# Mutating an antibody against a bacterial DUF4258 protein

The target is a bacterial DUF4258 domain-containing protein: MKLIYRKHAIIRMFERGIRDEDIRWVLSSGEIISDYPNDSPYPSRLILGWVDKNPIHVLTAQAEDDQMIVITAYRPDSKLWESDFKRKRP

The starting antibody Fv, numbered sequentially along each chain, is: VH: QVQLVQSGAEVKKPGASVKVSCKAFGYIDLFRPIHWVRQAPGQGLEWVGWISFYRDETRYAQKFQGRVTMTRDTSISTAYMELSRLRSDDTAVYYCARVSLGDPNALGSWGQGTMVTVSS VL: DIQMTQSPSSVSASVGDRVTIACQASQYTSQYLNWYQQRPGKAPQLLIYATSNLQSGVPSRFSGSGSGTDFTLTINSLQPEDFATYYCQQKYNGRVTFGGGTKLEIK

Computed backbone of the complex, before any changes:
């Protein structure tokens, strides 16, 4: 599996103190919470994971030949997300 | 590709314990958990639990809580599953499987299986 | 935990037939569903992931679909190597559940 970071994702990770190993952990052990089948050039998915009890969201797309694109990553805002960080607040 | 190679068949008596090993070969991604799945003769697949090589974390199916212990030795890229207080209905093939990177729900690579027979 | 109910538990079919296997989750989880093929005497192999995506090397005669709690695996134009047992699977809250399996036998 080849992991490819978009420039936007790298910037967000630096700004938010999210490490490469945190992303790999989320992509390997997390939970898919949203599907975006109409995203271009590839369908994308939002994955929730937990590092040291802190939630992280990773938006990713499966490309050809076991390539995975990291589109963005962030620490979800509790003002915008329910306490499980799986559903947005009304 | 990662290859998973498991320890050999075991024959145990009721009340004993068994420890099955699963060694990963090839590129070792310490972040992907190893799952354990068993299959009794003629029966379906039953999830036992998982262990992380990266974090000190395990998750066990409720049915096995208190009887199963999963451990790891990162220096030799090996995961272990130990099942205690064995009974005859623990007779099964025990598989290890590795999660696909970017699809945390999918078990992408499987070991060859270890037959554990519990008989008096 | 969720329960995964597969139907039928077995099906007898001929080479060239079309077979559909159903899988139902006991509750809505918003999770995708995976399918595994297990040939006699072999370990399971991932067949379909994320409900409808074919794993690398899987022939196009296999397809997956579904949403909510109801999912299907379809095999068009069965081949001799397709006679195996098929399992559905979801992961929810860090825990994995398999369906009971569907054994596909030659008629």
């Amino acid at each position: 599996m080849k992991l490819i970071y978009r420039k936007h994702a790298i910037i967000r990770m630096f700004e938010r103190g999210i490490r490469d190993e945190d992303i790999r952990w989320v992509l390997s052990s997390g939970e898919i919470i949203s599907d975006y089948p109409n995203d271009s050039p590839y369908p994308s998915r939002l994955i929730l994971g937990w590092v040291d009890k802190n939630p992280i969201h990773v938006l990713t797309a499966q490309a050809e030949d076991d390539q995975m694109i990291v589109i963005t990553a962030y620490r979800p805002d509790s003002k915008l997300w329910e306490s499980d960080f799986k559903r947005k607040r009304p | 590709q990662v290859q998973l190679v498991q320890s050999g068949a075991e024959v145990k008596k009721p009340g004993a314990s068994v420890k099955v090993s699963c060694k990963a070969f090839g590129y070792i991604d310490l972040f992907r958990p190893i799952h354990w799945v068993r299959q009794a003769p003629g029966q379906g697949l039953e999830w036992v639990g998982w262990i992380s090589f990266y974090r000190d974390e395990t998750r066990y199916a409720q049915k096995f809580q208190g009887r199963v212990t999963m451990t790891r030795d990162t220096s030799i890229s090996t995961a272990y599953m130990e099942l205690s207080r064995l009974r005859s209905d623990d007779t099964a093939v025990y598989y290890c499987a590795r999660v696909s990177l970017g699809d945390p729900n999918a078990l992408g690579s499987w070991g060859q299986g270890t037959m554990v027979t519990v008989s008096s | 935990d969720i329960q995964m109910t597969q139907s039928p538990s077995s099906v007898s079919a001929s080479v060239g037939d079309r077979v559909t296997i159903a899988c139902q989750a006991s509750q809505y989880t918003s999770q995708y569903l995976n399918w595994y093929q297990q040939r006699p005497g072999k370990a399971p192999q991932l067949l379909i992931y994320a409900t409808s995506n074919l794993q690398s090397g899987v022939p196009s005669r296999f397809s997956g679909s579904g949403s909510g709690t109801d999912f299907t695996l379809t095999i068009n134009s069965l081949q001799p190597e397709d006679f195996a047992t098929y399992y559905c699977q979801q992961k929810y809250n860090g825990r994995v559940t398999f369906g009971g399996g569907t054994k596909l036998e030659i008629k």

Every structure and every effect on binding described here comes from computation rather than experiment.

## Heavy Y54F and heavy E57D

What happens when heavy Y54 loses its hydroxyl and heavy E57 is shortened?

Result: The pair is predicted to be harmless, and the parent sequence stays. Heavy F54 loses the hydrogen bond to target E21 but still rests against E21 and W25, suggesting that bond is dispensable. Heavy D57 gives up only a faint contact with target W25.

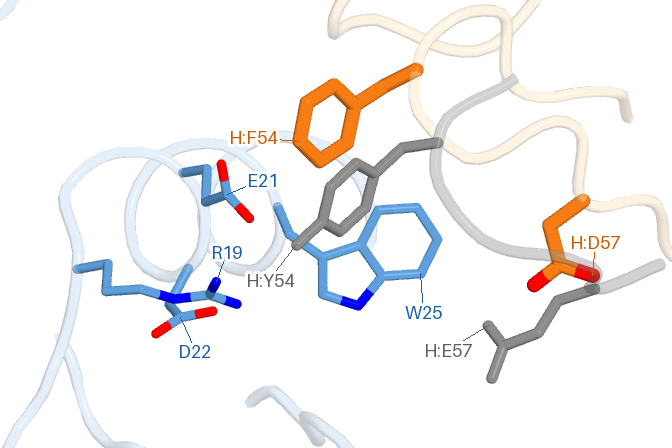
Heavy Y54F and E57D near target E21 and W25, with old side chains gray, new ones orange and target residues blue. Each close-up shows one of several predicted models, with close polar atoms joined by dashes; the text goes by what most predictions agree on, which may be fewer bonds.

## Heavy N105R and light Y32N

How does a long cation at heavy 105 combine with a small amide at light 32?

Result: Predicted affinity is lower. In the parent sequence, light Y32 lies against target I32 and D35, while heavy N105 grazes target G30 and I32. The mutant cannot be placed reliably, and neither mutation can be blamed alone.

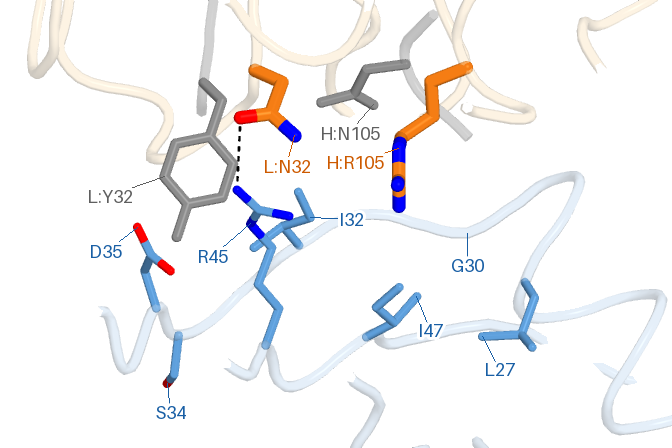
Light Y32N and heavy N105R near target G30, I32 and D35.

## Heavy E57V and light Y49H

What follows from valine at heavy 57 and histidine at light framework position 49?

Result: Together they are predicted to improve binding, and this mutant becomes the parent sequence. Heavy V57 packs against target W25, which glutamate hardly reaches; a nonpolar side chain plausibly suits the indole ring better. Light 49 trades a marginal contact with target Q62 for one with R45. Elsewhere, heavy F31 gains a backbone hydrogen bond to target S28. The two mutations' contributions cannot be separated.

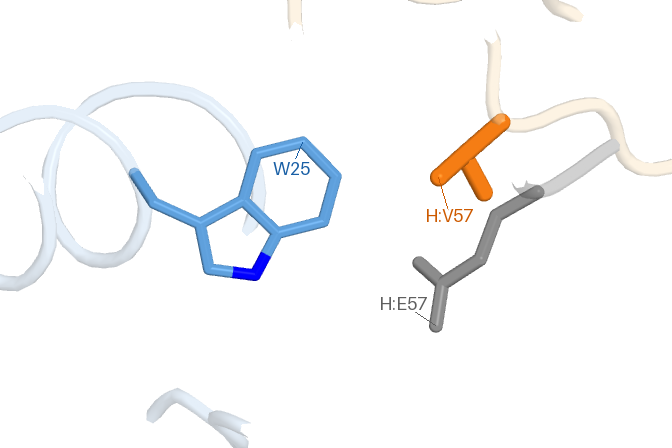
Heavy E57V beside target W25.

## Heavy Y54N and heavy R55Y

What if heavy 54 becomes asparagine and its neighbor becomes tyrosine?

Result: The combination is predicted to be very harmful. In the parent sequence, heavy Y54 only brushes target E21 and W25, while heavy R55 forms a salt bridge with target D52 despite lying near the positive target R19. Losing that bridge may matter, but the mutant has no dependable modelled complex to confirm this.

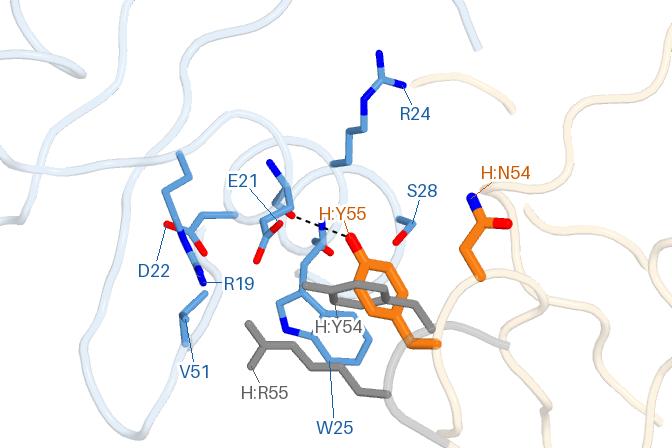
Heavy Y54N and R55Y near target R19, E21 and W25.

## Light Y32R

How does arginine compare with tyrosine at light 32?

Result: It is predicted to impair binding. Light Y32 lies along target I32, I33, S34 and D35 and hydrogen-bonds to the D35 backbone. The mutant's placement is uncertain, but a flexible cation probably covers this strand less well than a flat ring.

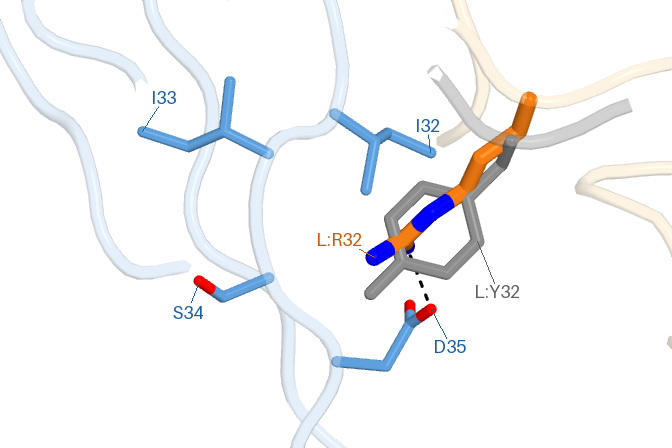
Light Y32R beside target I32 through D35.

## Heavy L101D

What does an acid do in place of this CDR-H3 leucine?

Result: Predicted affinity drops. Heavy L101 nestles among target M1, Q62, D66 and M68. Aspartate would put negative charge beside two methionines and another acid, a likely mismatch, although no trustworthy binding geometry emerges for the mutant.

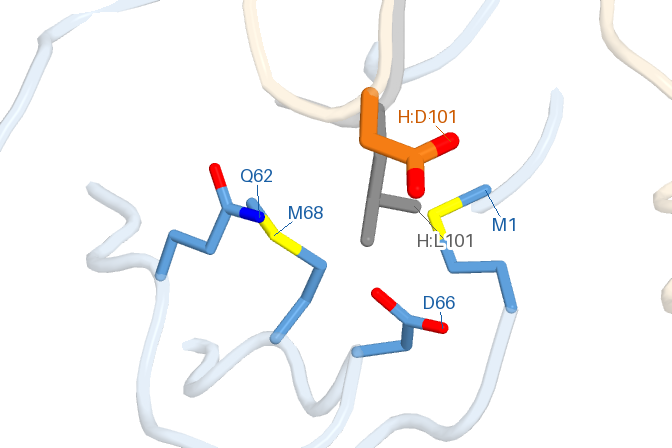
Heavy L101D laid onto the parent sequence's pose, near target M1, Q62, D66 and M68.

## Heavy F31V

What happens when the ring at heavy 31 gives way to valine?

Result: The mutation is predicted to be harmful. Heavy V31 still meets target R24 and adds W25, but the backbone hydrogen bond to target S28 disappears. Other loops lose contacts with target I32, I33 and D66, so the short, branched side chain may alter how the whole antibody sits.

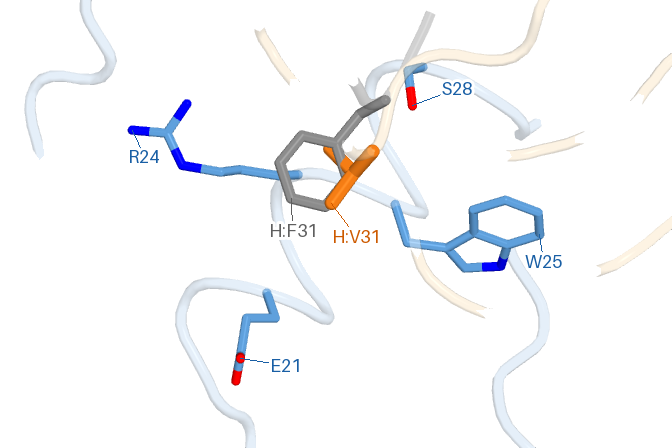
Heavy F31V near target R24, W25 and S28.

## Heavy V99N and light Y32T

How do small polar residues fare at these two positions?

Result: Predicted affinity is lower. Heavy N99 hydrogen-bonds to the backbone of target S28, a residue valine only skims. Light T32, however, keeps no steady contact with the strand that tyrosine covers. That loss is a plausible cause, though this mutant does not isolate it.

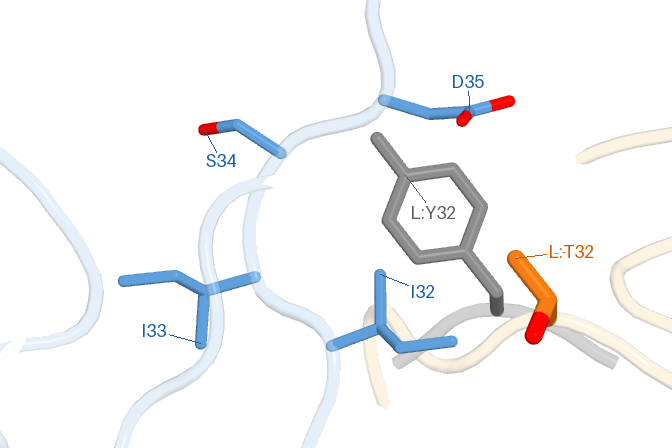
Light Y32T beside target I32 through D35.

## Heavy V99W

What does a much larger side chain do at heavy 99?

Result: Predicted affinity is about the same, and the mutation is not kept. Heavy W99 presses against target L27 and S28 and hydrogen-bonds to the S28 backbone. Meanwhile heavy P104 loses contact with target S28 and S29, so gains and losses may cancel.

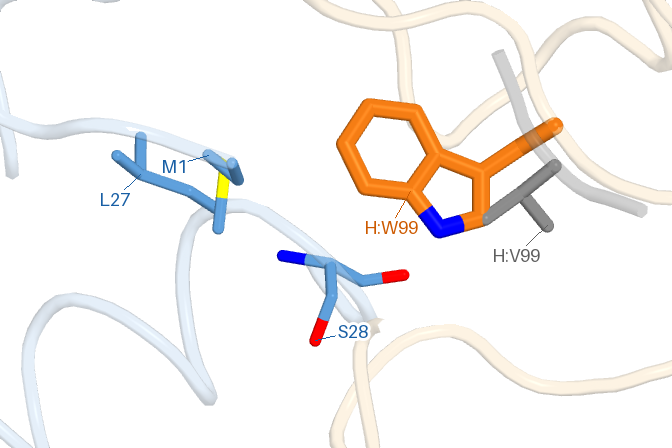
Heavy V99W near target M1, L27 and S28.

## Heavy D103G

What if heavy 103 has no side chain?

Result: Glycine is predicted to impair binding. Heavy D103's packing against target I32 gives way to a glancing contact with R45. Other loops rearrange: heavy D29 gains a salt bridge with target R24, but heavy F31 and P33 lose contacts with target S28, and heavy V57 leaves target W25. Added flexibility in CDR-H3 may unsettle the fit.

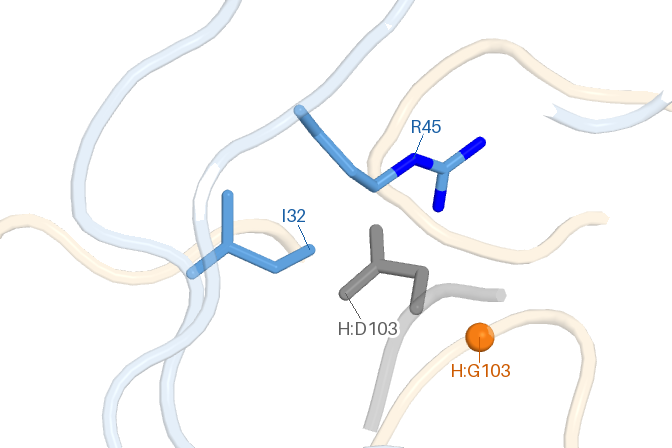
Heavy D103G near target I32 and R45.

## Light Y28N

How does asparagine compare with this CDR-L1 tyrosine?

Result: The swap is predicted to be harmless, and the parent sequence is unchanged. Light Y28 leans on target R87, whereas asparagine makes no lasting contact. That interaction seems to contribute little.

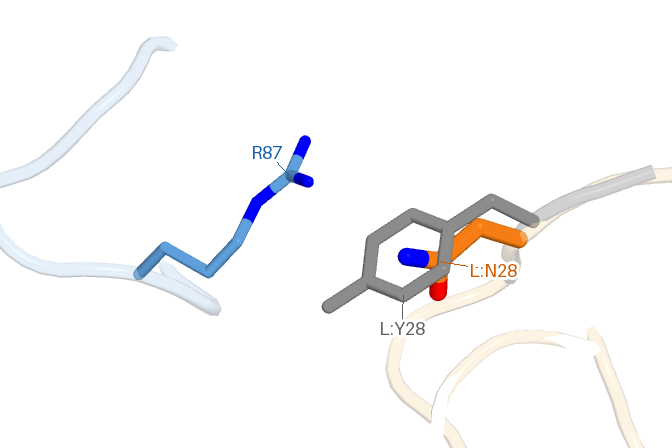
Light Y28N beside target R87.

## Heavy W50M and heavy P104N

What comes of replacing two rings with methionine and asparagine?

Result: Predicted affinity is far lower. In the parent sequence, heavy W50 meets target W25, and heavy P104 fits against target L27 through G30 and I47. The mutant cannot be positioned with confidence. Lost aromatic packing, a less rigid CDR-H3 or both could be responsible.

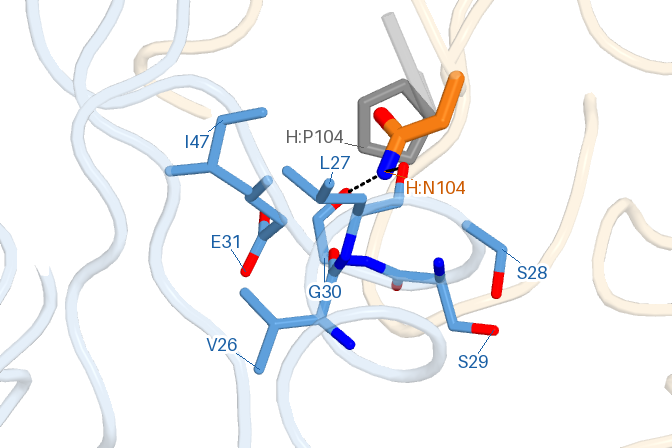
Heavy P104N near target L27 through G30 and I47.

## Heavy R32Q and heavy N105K

What if a positive charge leaves heavy 32 and appears at heavy 105?

Result: This is predicted to impair binding severely. Heavy R32 has little contact with target S28 to lose, while heavy N105 sits against target E31. Both mutants with a long cation at heavy 105 fare worse, but each carries a second mutation and lacks a reliable structure, so the cause stays open.

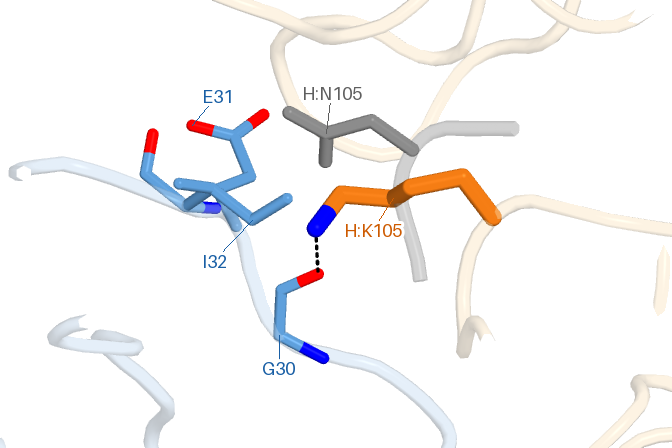
Heavy N105K near target G30, E31 and I32.

## Heavy V99Q

How does glutamine fare at heavy 99?

Result: It is predicted to be helpful and joins the parent sequence. Heavy Q99 turns valine's faint contact into a hydrogen bond to the target S28 backbone. Heavy Y54, P104 and N105 gain packing against target R24, E31 and I32, respectively, although some other contacts with S28 and I32 lapse. Asparagine and tryptophan also bond to that backbone, so the bond alone is no explanation; glutamine may supply it while better accommodating its neighbors.

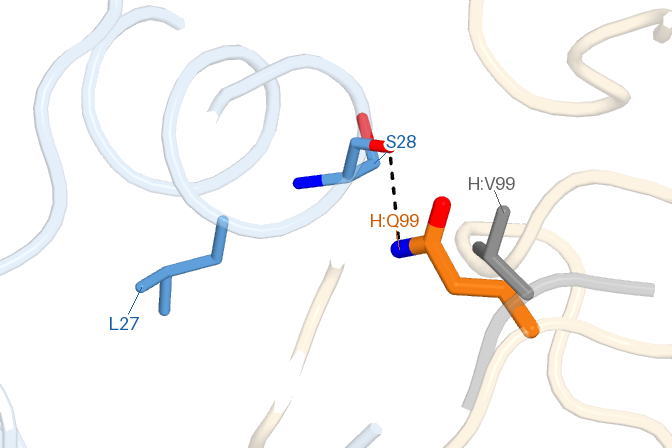
Heavy V99Q near target L27 and S28.

## Light K91N

What happens when this CDR-L3 lysine becomes a shorter, neutral amide?

Result: Predicted affinity falls sharply. Light K91 hydrogen-bonds to the backbone of target G30, whereas asparagine holds no steady contact, probably for lack of reach. CDR-H3 contacts also shift, and heavy G102 loses a backbone hydrogen bond to target R45.

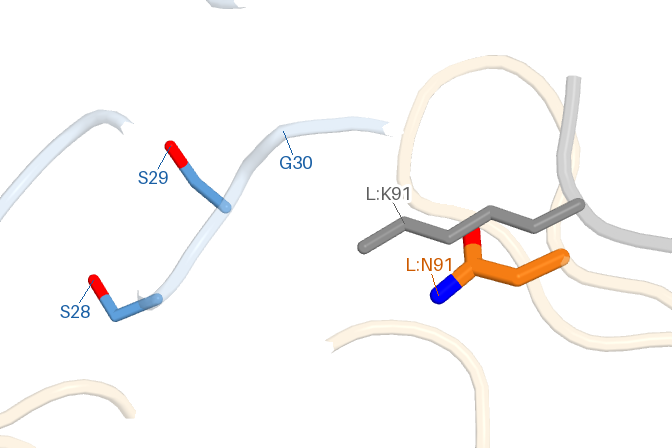
Light K91N near target S28, S29 and G30.

## Heavy P33L

What does leucine do in place of this CDR-H1 proline?

Result: Predicted affinity is higher, and the mutation is carried forward. Both residues pack against target S28, so the visible differences lie nearby. Heavy F31 regains its backbone hydrogen bond to target S28, heavy Q99 packs there too, and heavy S52 meets target W25, while heavy Y54 leaves target R24. Removing proline's constraint may let the loop settle more closely.

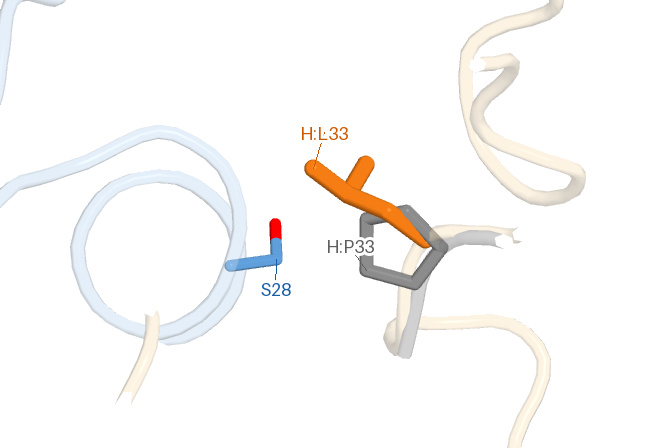
Heavy P33L beside target S28.

## Light Y32R and light Y92R

How do two arginines compare with two light-chain tyrosines?

Result: They are predicted to be very harmful. Light R32 forms a salt bridge with target D35 but gives up tyrosine's strand packing and backbone hydrogen bond. Light 92 only grazes the target either way. Heavy N105, light N53 and light K91 also lose hydrogen bonds to the target. One charge pair apparently cannot replace this network.

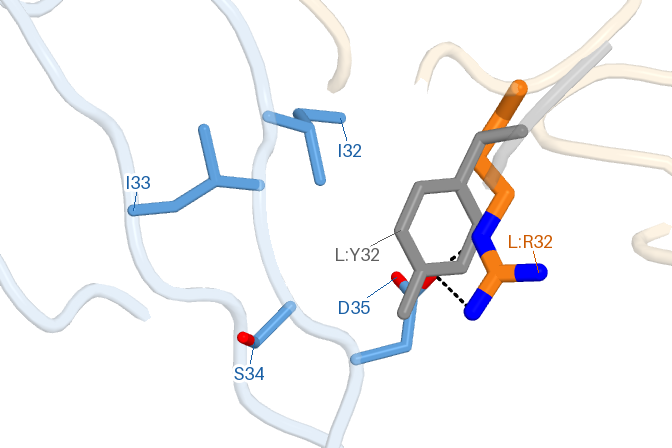
Light Y32R beside target I32 through D35.

## Heavy F31L and heavy D103Y

What follows from leucine at heavy 31 and tyrosine at heavy 103?

Result: The pair is predicted to improve binding, and both are kept. Heavy L31 retains target R24 and, unlike valine, the backbone hydrogen bond to target S28, while adding M1. Heavy Y103 packs against target I32 and R45, where the parent sequence's aspartate only brushes I32; a ring can suit both an aliphatic side chain and arginine's flat end. Heavy Q99 also gains a hydrogen bond to the target L27 backbone. Either mutation, or both, may drive the gain.

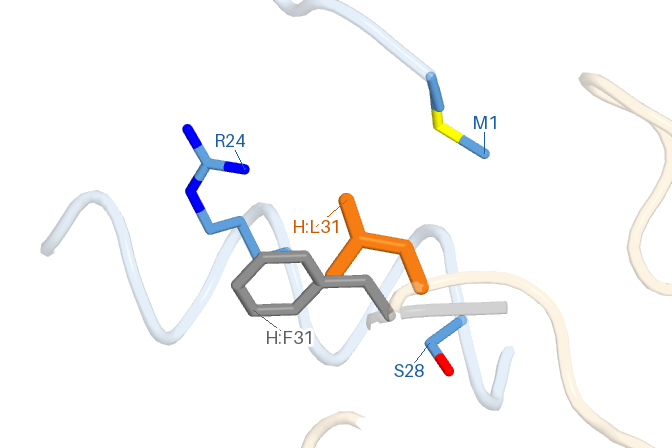
Heavy F31L near target M1, R24 and S28.

## What this target wants from a binder

The best design carries heavy F31L, P33L, E57V, V99Q and D103Y with light Y49H. Its interface is confidently modelled, and its predicted affinity is far higher than the starting design's.

Its sequence is: VH: QVQLVQSGAEVKKPGASVKVSCKAFGYIDLLRLIHWVRQAPGQGLEWVGWISFYRDVTRYAQKFQGRVTMTRDTSISTAYMELSRLRSDDTAVYYCARQSLGYPNALGSWGQGTMVTVSS VL: DIQMTQSPSSVSASVGDRVTIACQASQYTSQYLNWYQQRPGKAPQLLIHATSNLQSGVPSRFSGSGSGTDFTLTINSLQPEDFATYYCQQKYNGRVTFGGGTKLEIK

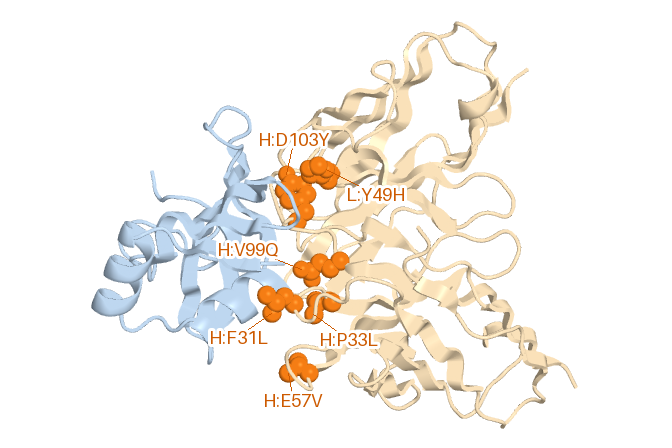
The final complex, with the target pale blue, the binder pale orange and side chains that differ from the start as orange spheres.

Along the target helix, the predictions favor mostly nonpolar and aromatic packing: heavy W50, Y54 and V57 around target W25, and leucines at heavy 31 and 33 against target R24 and S28. In CDR-H3, they favor a hydrophobic heavy L101 near target M1. Heavy Y103 by target I32 and R45 and heavy P104 by target G30 and I47 also appear suitable, though, as for heavy L31, W50 and V57, the evidence comes from paired mutations.

The predictions also favor side chains that reach the target's backbone: glutamine at heavy 99 for target L27 and S28, lysine at light 91 for target G30, and tyrosine at light 32, which bonds to target D35 while covering its strand.

They disfavor replacing light Y32, even with a potential salt-bridge partner, as well as asparagine at light 91, aspartate at heavy 101, valine at heavy 31 and glycine at heavy 103. Long cations at heavy 105 and the loss of heavy R55 are suspect but never tested alone. The heavy Y54 hydroxyl and the light Y28 ring appear to matter little.